# Designing a minibinder against a DUF3303 domain-containing protein

One leucine stood out on our target, a DUF3303 domain-containing protein. It sat where a strand gave way to a helix, offering both a backbone hydrogen bond and a hydrophobic side chain. Every structure and binding outcome here came from computation, and none from measurement.

The target sequence: MPYLLVNIYFPPHKGQEIGKKTLEVFQKFPEDPSIAKRVLQGAVMRTKNGILSMSVSEIPEGKLEEAIDRTNELLDAFSEIEGVNAEVLTVATLVEAMEMIGLKMPS

The starting 87-residue minibinder: MTRREVNALLDVMEQHPKFASFARRLKRVFAEVPANDPDPEESHVADIFVHIEGGRATFYLIGPNMSPDIYDRAMAILDELAEVMLQ

Backbone model:
């Protein structure tokens, strides 16, 4: 089962603008668990690339392309804010990754 | 992942010679994460995600109960692991 990681990097002084845009985006793109079920919403940390907001969703079987498309549409709303960079990544858990390389992991 | 889950994962990794050192080092760092559940074994310790592209691994660590020092030390170990995991 794939996970979708959404990273939004922004300058520290854009925090209020990001917050306002996020509320607008959630109203336009409410969570739909049949496409993506949020596991982690907006964990925020300071990095060398600015402030990072990290969100992770669990994607139902067969929905990955739809989830990526919806996420990219959502991220377009942030593009008007100067200095914002976003990325969408398909990720696995460490358990899944170790299984991929041959370790028999606990369940 | 809870403490129980993280330790079970790291126990398996520790049995593999390639990963044993990383597993032991991660166990020591994760042991410093404060208890946050009445049952210490059910405390949340870490969620660890991996992006694999072009034969490269990149780790993403989520630890809302980690101090910055714990987070940075755990990430440093994961970054080293990333360099060898797919070799």
């Amino acid at each position: 089962m794939p996970y979708l990681l959404v990273n939004i990097y922004f300058p520290p002084h854009k925090g209020q603008e990001i917050g306002k845009k996020t509320l607008e985006v959630f109203q336009k793109f409410p969570e739909d668990p049949s496409i993506a079920k949020r596991v982690l919403q907006g964990a925020v940390m300071r990095t060398k690339n600015g402030i990072l907001s990290m969100s992770v969703s669990e994607i139902p079987e067969g929905k990955l392309e739809e989830a990526i498309d919806r996420t990219n549409e959502l991220l377009d709303a942030f593009s008007e804010i100067e200095g914002v960079n976003a990325e969408v990544l398909t990720v696995a858990t460490l358990v899944e990754a170790m299984e991929m390389i041959g370790l028999k992991m606990p369940s | 992942m809870t403490r129980r889950e993280v330790n079970a994962l790291l126990d398996v990794m520790e049995q593999h010679p390639k990963f044993a050192s990383f597993a032991r080092r991660l166990k020591r760092v994760f042991a410093e994460v404060p208890a946050n559940d009445p049952d210490p074994e059910e405390s949340h310790v870490a969620d660890i995600f991996v992006h694999i592209e072009g034969g490269r691994a990149t780790f993403y660590l989520i630890g809302p109960n980690m101090s910055p020092d714990i987070y940075d030390r755990a990430m440093a170990i994961l970054d080293e692991l990333a360099e060898v995991m797919l070799q």

That leucine was target Leu94. The binder's first strand ran alongside it, with binder Ile48 and Val50 making backbone hydrogen bonds to target Leu94 and Ala92. Each step was judged against the best design so far, which I will call the reference.

Step 1. We began on the binder's second strand, with Leu61Ile and Ile62Arg. Leu61 had grazed target Met45, while Ile62 rested on target Leu40 and Met54. The variant was predicted to bind about as well as the reference, which stayed. Ile61 brushed target Met54, and Arg62 kept its predecessor's partners and added target Ala43. Arginine's hydrocarbon stem probably stood in for isoleucine.

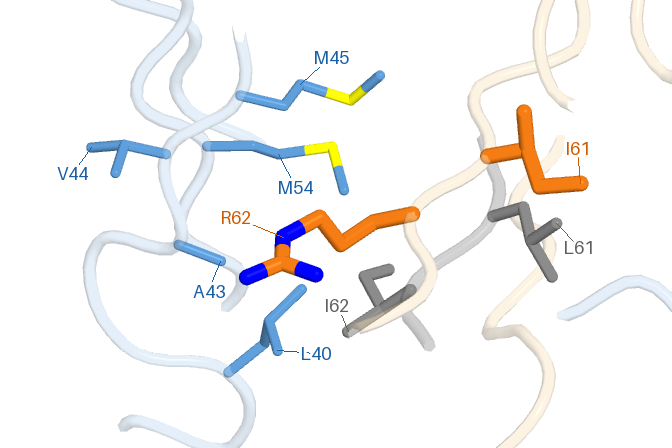
Ile62Arg and Leu61Ile near target Leu40, Ala43, Met45 and Met54, with old side chains gray, new ones orange and target residues blue. Here and below, any dashes link polar atoms that lie close in one sampled model; only those that persist from model to model count as bonds in the text.

Step 2. Next came Leu9Phe and Met85Phe. Leu9, in the first helix, had touched target Leu94, Val95 and Met105, and loop residue Met85 touched target Met98. Predicted binding stayed put, and neither substitution was kept. Phe9 added target Met98, and Phe85 added target Ala97 and Ile101, so wider hydrophobic coverage was apparently not enough in itself.

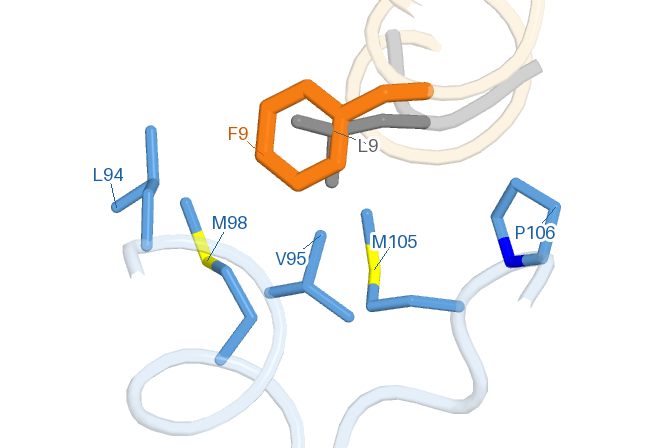
Leu9Phe beside target Leu94, Val95, Met98 and Met105.

Step 3. Here we had Phe59Ile in the second strand and Pro68Glu in the third helix. Phe59 had leaned on target Leu94, while Pro68 had no lasting partner. Compared with the reference, this binder showed a gain in predicted affinity, and both substitutions were carried forward. Ile59 made no stable target contact, Glu68 just reached target Arg46, and binder Leu81 replaced Met85 against target Met98. An acid near arginine may have helped, but the substitutions' effects could not be separated.

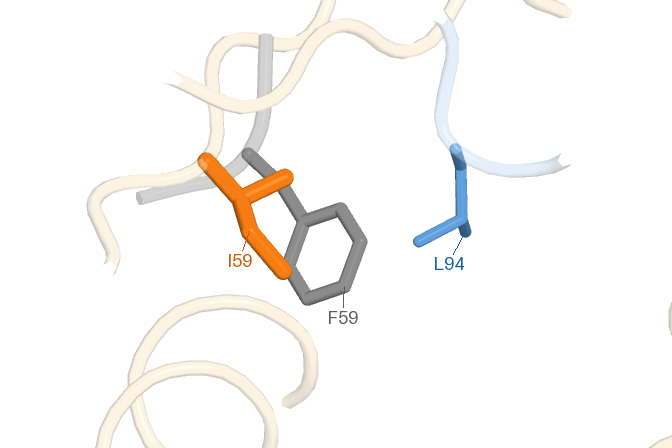
Phe59Ile beside target Leu94.

Step 4. Phe19Trp came with Ile62Ala. Phe19, in the second helix, had lain against target Met98, Ile101 and Leu103, and Ile62 against target Leu40 and Met54. The pair seemed to help predicted binding greatly, and this became the reference. Trp19 covered target Met98 and Ile101, Ala62 only skimmed the surface, and binder Phe49 traded target Tyr3 for Leu5 and Met54. Perhaps the broader ring suited the target helix, or alanine let the sheet settle closer, or both.

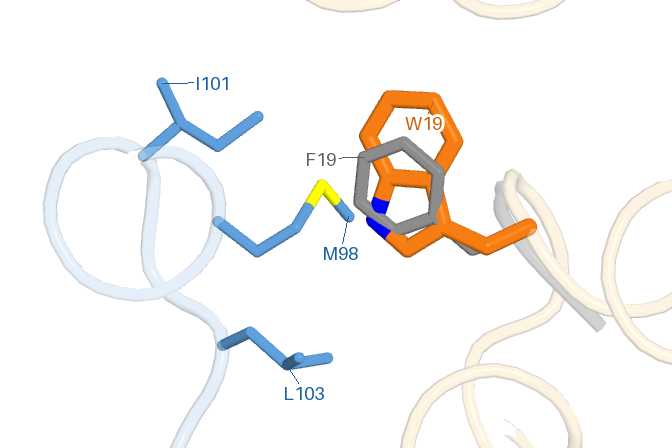
Phe19Trp with target Met98, Ile101 and Leu103.

Step 5. We turned to Phe49Leu and Ala62Phe. From the first strand, Phe49 had spanned target Leu5, Met54, Val56, Val91 and Thr93, while Ala62 grazed target Leu40, Ala43, Met45 and Met54. The variant was modelled as a far weaker binder than the reference and was dropped. Leu49 retained only target Val91 and Thr93, and Phe62 pressed on the residues alanine had grazed. Lost reach at one position and crowding at the other were both plausible causes.

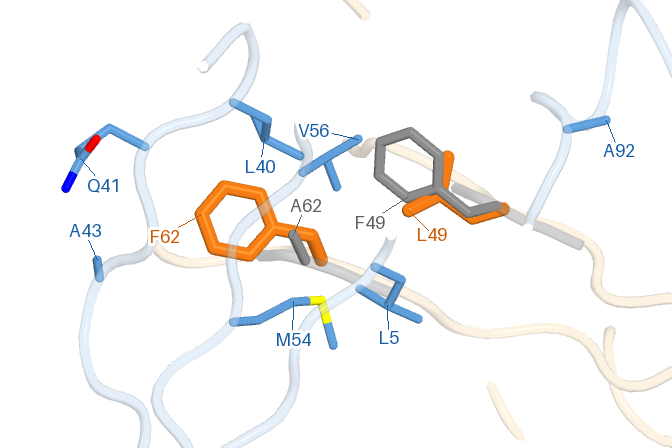
Phe49Leu and Ala62Phe among target Leu5, Leu40, Ala43, Met54 and Val56.

Step 6. Ala62Phe was then paired with Val50Trp. Besides its backbone bond, Val50 had touched target Leu94 and Ala97. Predicted binding went down sharply, so the reference stood. Trp50 preserved those contacts and Phe62 met target Ala43, Val44, Met45 and Met54, but binder Pro64 left target Ala43, as it had in step 5. That cast suspicion on bulk at position 62, without clearing Trp50.

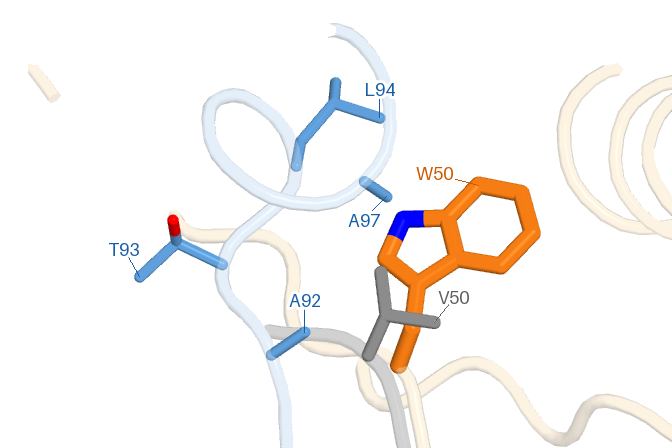
Val50Trp alongside target Ala92, Thr93, Leu94 and Ala97.

Step 7. This step combined Phe49His and Leu86Glu. Phe49 had covered the target's hydrophobic sheet, and loop residue Leu86 brushed target Ile101. Against the reference, the binder showed a large loss of predicted affinity and was set aside. It could not be placed reliably on the target, so I can only suggest that polar side chains suited these oily surfaces poorly.

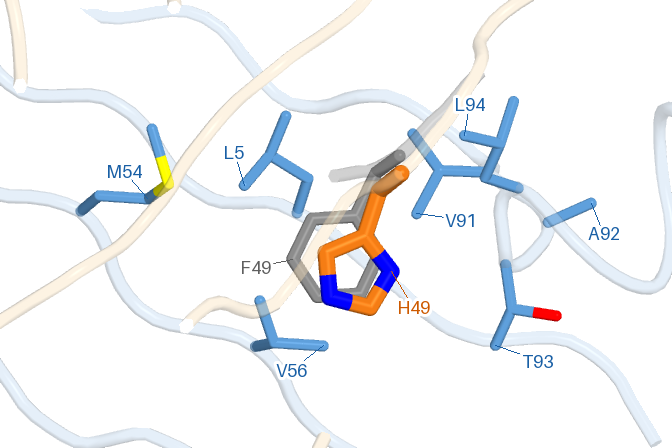
Phe49His with target Leu5, Met54, Val56, Val91 and Thr93.

Step 8. Then came Ala62Thr and Glu68Arg. Ala62 had sat lightly on the patch around target Ala43, and Glu68 by now rested on target Arg46 and Thr47. The pair seemed to hurt modelled binding badly and was not kept. Thr62 pressed on target Ala43 and Met54, binder Pro64 again lost its contact, and Arg68 scarcely reached target Arg46. Crowding by the branched threonine or repulsion between arginines could have been responsible.

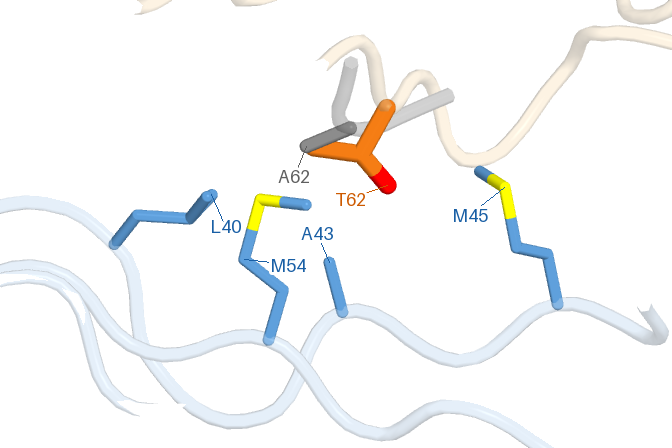
Ala62Thr facing target Leu40, Ala43, Met45 and Met54.

Step 9. Tyr60Asn and Ala62Glu both altered the second strand, where Tyr60 had lain on target Leu5 and Leu89, near the lightly engaged Ala62. This variant was predicted to be a much weaker binder, leaving the reference unchanged. Neither new residue held a target contact, and binder Phe49 lost target Leu5, Met54 and Val56. Binder Ile52 gained a backbone bond to target Thr90, but binder Glu53 approached the like-charged target Glu87. The more polar strand had probably peeled away from the hydrophobic surface.

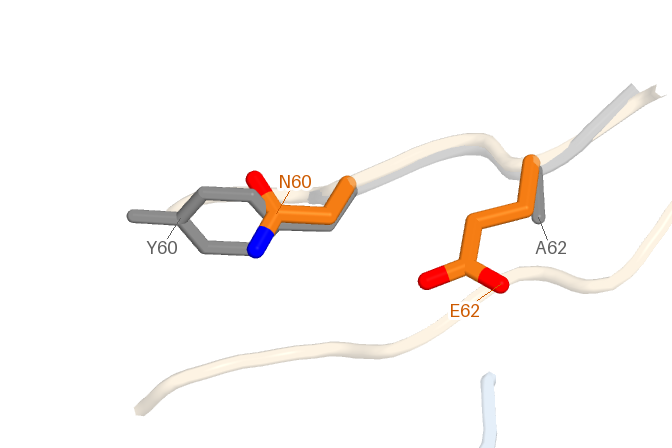
Tyr60Asn and Ala62Glu, with the old binder laid onto the new pose.

Step 10. We moved to Ala8Tyr and Phe49Trp. Ala8, in the first helix, had grazed target Met105, and Phe49 spanned the target sheet. Computed binding stayed about level, and the reference remained. Tyr8 lay against target Met105 and Pro106, hydrogen-bonding to the proline's backbone. Trp49 kept most of phenylalanine's partners, exchanging target Met54 for Tyr3, which suggested that another large aromatic ring could serve here.

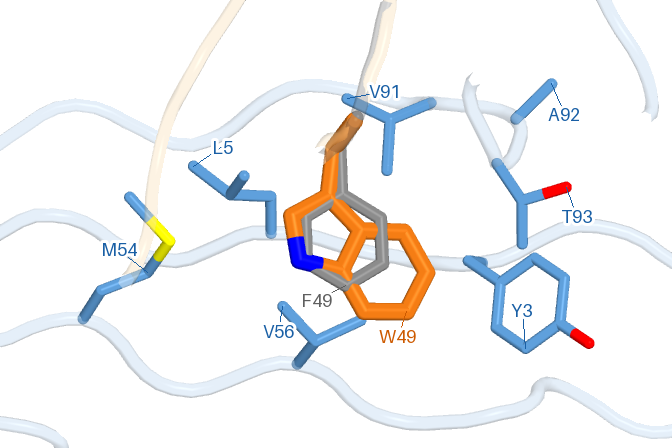
Phe49Trp among target Tyr3, Leu5, Met54, Val56, Val91 and Thr93.

Step 11. Ile48Tyr and Phe49Ile changed neighbours in the first strand. Ile48 had held target Leu94 through backbone and side chain, while Phe49 reached across the target sheet. Relative to the reference, predicted affinity showed a steep loss, and both were discarded. No trustworthy arrangement of the complex emerged to explain why. Losing the ring at 49 fitted steps 5 and 7, although Tyr48 might have contributed.

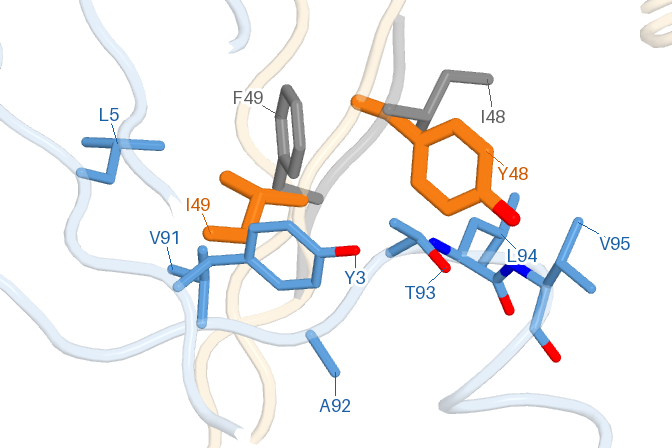
Phe49Ile and Ile48Tyr laid onto the earlier design's pose, near target Leu5, Val91, Thr93 and Leu94.

Step 12. Next were Glu68Asp and Leu86Phe. Glu68 had contacted target Arg46 and Thr47, and Leu86 just reached target Ile101. The pair seemed not to matter for predicted binding and was not adopted. Asp68 formed a salt bridge with target Arg46 but let go of Thr47, while Phe86 settled on target Ile101. Keeping the negative charge may have been sufficient.

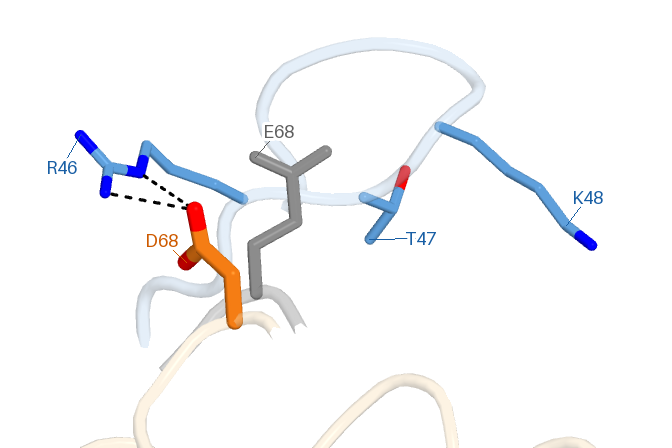
Glu68Asp beside target Arg46, Thr47 and Lys48.

Step 13. Gly63Trp and Leu86Lys both fell in binder loops, where Gly63 had brushed target Met45 and Leu86 brushed target Ile101. The variant was computed to be a far weaker binder than the reference and was dropped. Neither newcomer found a consistent partner, while binder Phe49 lost target Met54 and binder Glu68 lost target Thr47. Replacing the flexible glycine may have distorted its loop, though lysine near a hydrophobic patch was also suspect.

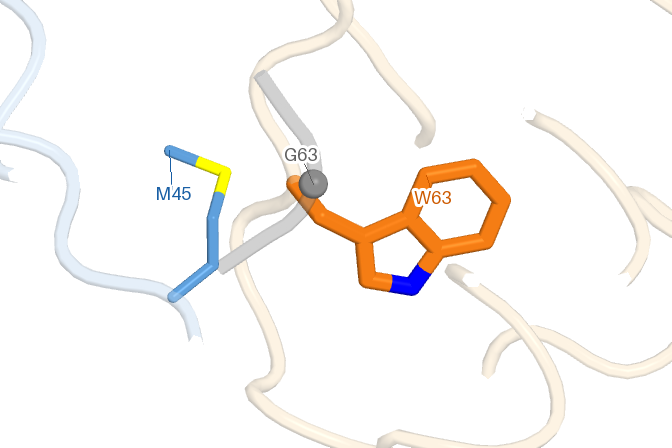
Gly63Trp near target Met45.

Step 14. Val12Tyr was joined by Tyr60Trp. Val12, in the first helix, had touched target Leu103, Met105 and Pro106, and Tyr60 touched target Leu5 and Leu89. Predicted binding went down, so the reference held. Both residues kept their partners, with Tyr12 adding a hydrogen bond to the backbone of target Lys104 and Trp60 reaching target Glu87. The contacts did not explain the decline.

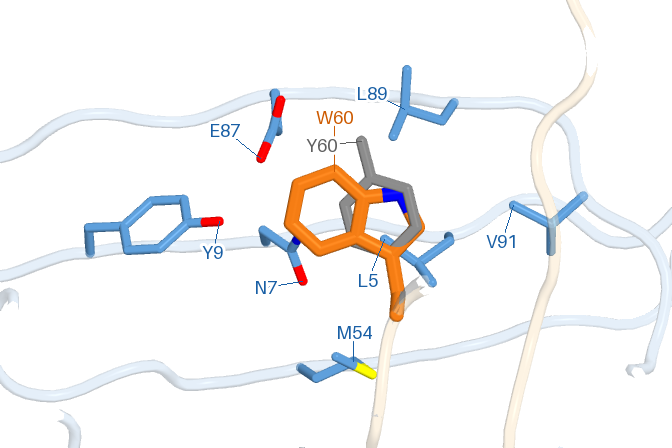
Tyr60Trp with target Leu5, Glu87, Leu89 and their neighbours.

Step 15. Ala62Trp and Gly63Tyr replaced small residues that had lightly touched the surface around target Met45. Compared with the reference, this binder showed a large loss of expected affinity and was set aside. Trp62 lay on target Leu40, Ala43 and Met54, and Tyr63 had no regular partner. Binder Phe49, Pro64 and Glu68 lost target Met54, Ala43 and Arg46, respectively, as though added bulk had propped the interface open.

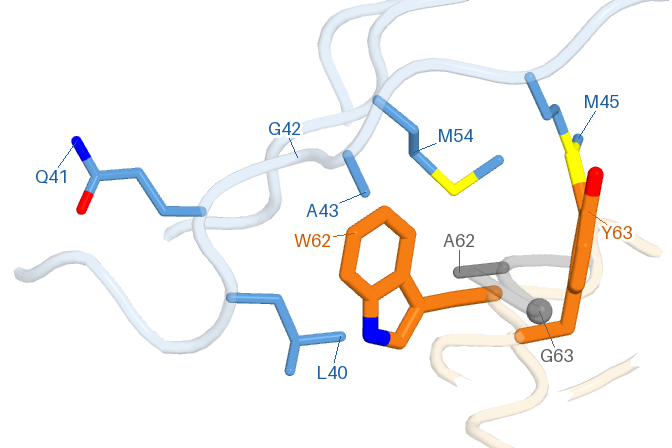
Ala62Trp and Gly63Tyr by target Leu40, Ala43, Met45 and Met54.

Step 16. Ala8Arg came with Glu68Asp. Ala8 had skimmed target Met105, and Glu68 rested on target Arg46 and Thr47. These substitutions seemed to make little difference to predicted binding, and the reference stayed. Arg8 lay along target Met105 and hydrogen-bonded to the backbone of target Pro106, while Asp68 remained against target Arg46. Position 8 again looked tolerant, and either acid appeared acceptable at 68.

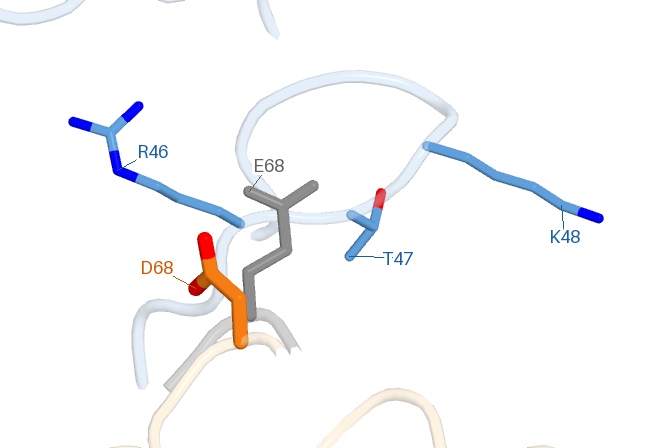
Glu68Asp with target Arg46, Thr47 and Lys48.

The best design overall was that of step 4, carrying Phe19Trp, Phe59Ile, Ile62Ala and Pro68Glu. It was predicted to bind far better than the start, through a confidently modelled interface.

Its sequence: MTRREVNALLDVMEQHPKWASFARRLKRVFAEVPANDPDPEESHVADIFVHIEGGRATIYLAGPNMSEDIYDRAMAILDELAEVMLQ

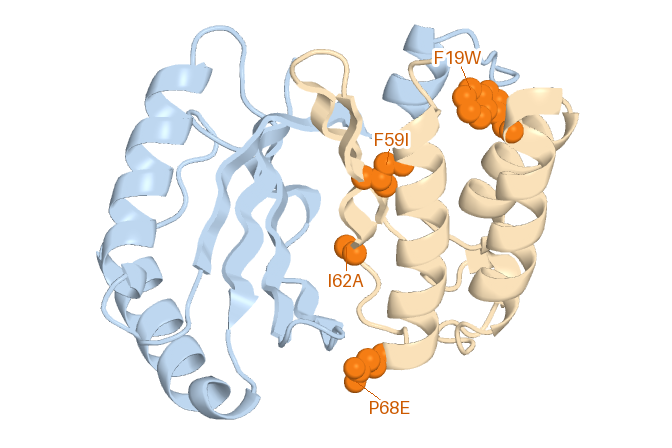
The whole final complex, with the target pale blue, the binder pale orange and side chains that differ from the start as orange spheres.

So what did this target want? The predictions favored a binder strand paired through Ile48 and Val50 to the backbone of target Leu94 and Ala92, with hydrophobic packing on either side. Over the target sheet, they favored a large aromatic at binder position 49, phenylalanine or tryptophan, supported by Tyr60. Over the target helix and the loop beyond it, binder Leu9, Val12, Met13 and Trp19 carried the interface. They also favored the binder's small Ala62 and Gly63, and an acid at 68 facing target Arg46.

Because substitutions always came in pairs, each preference remained an inference. With that caution, the predictions argued against smaller or polar side chains at binder position 49, polar replacements along the second strand, bulk at 62 or 63, and positive charge at 68. Extra contacts alone did not reliably improve predicted binding.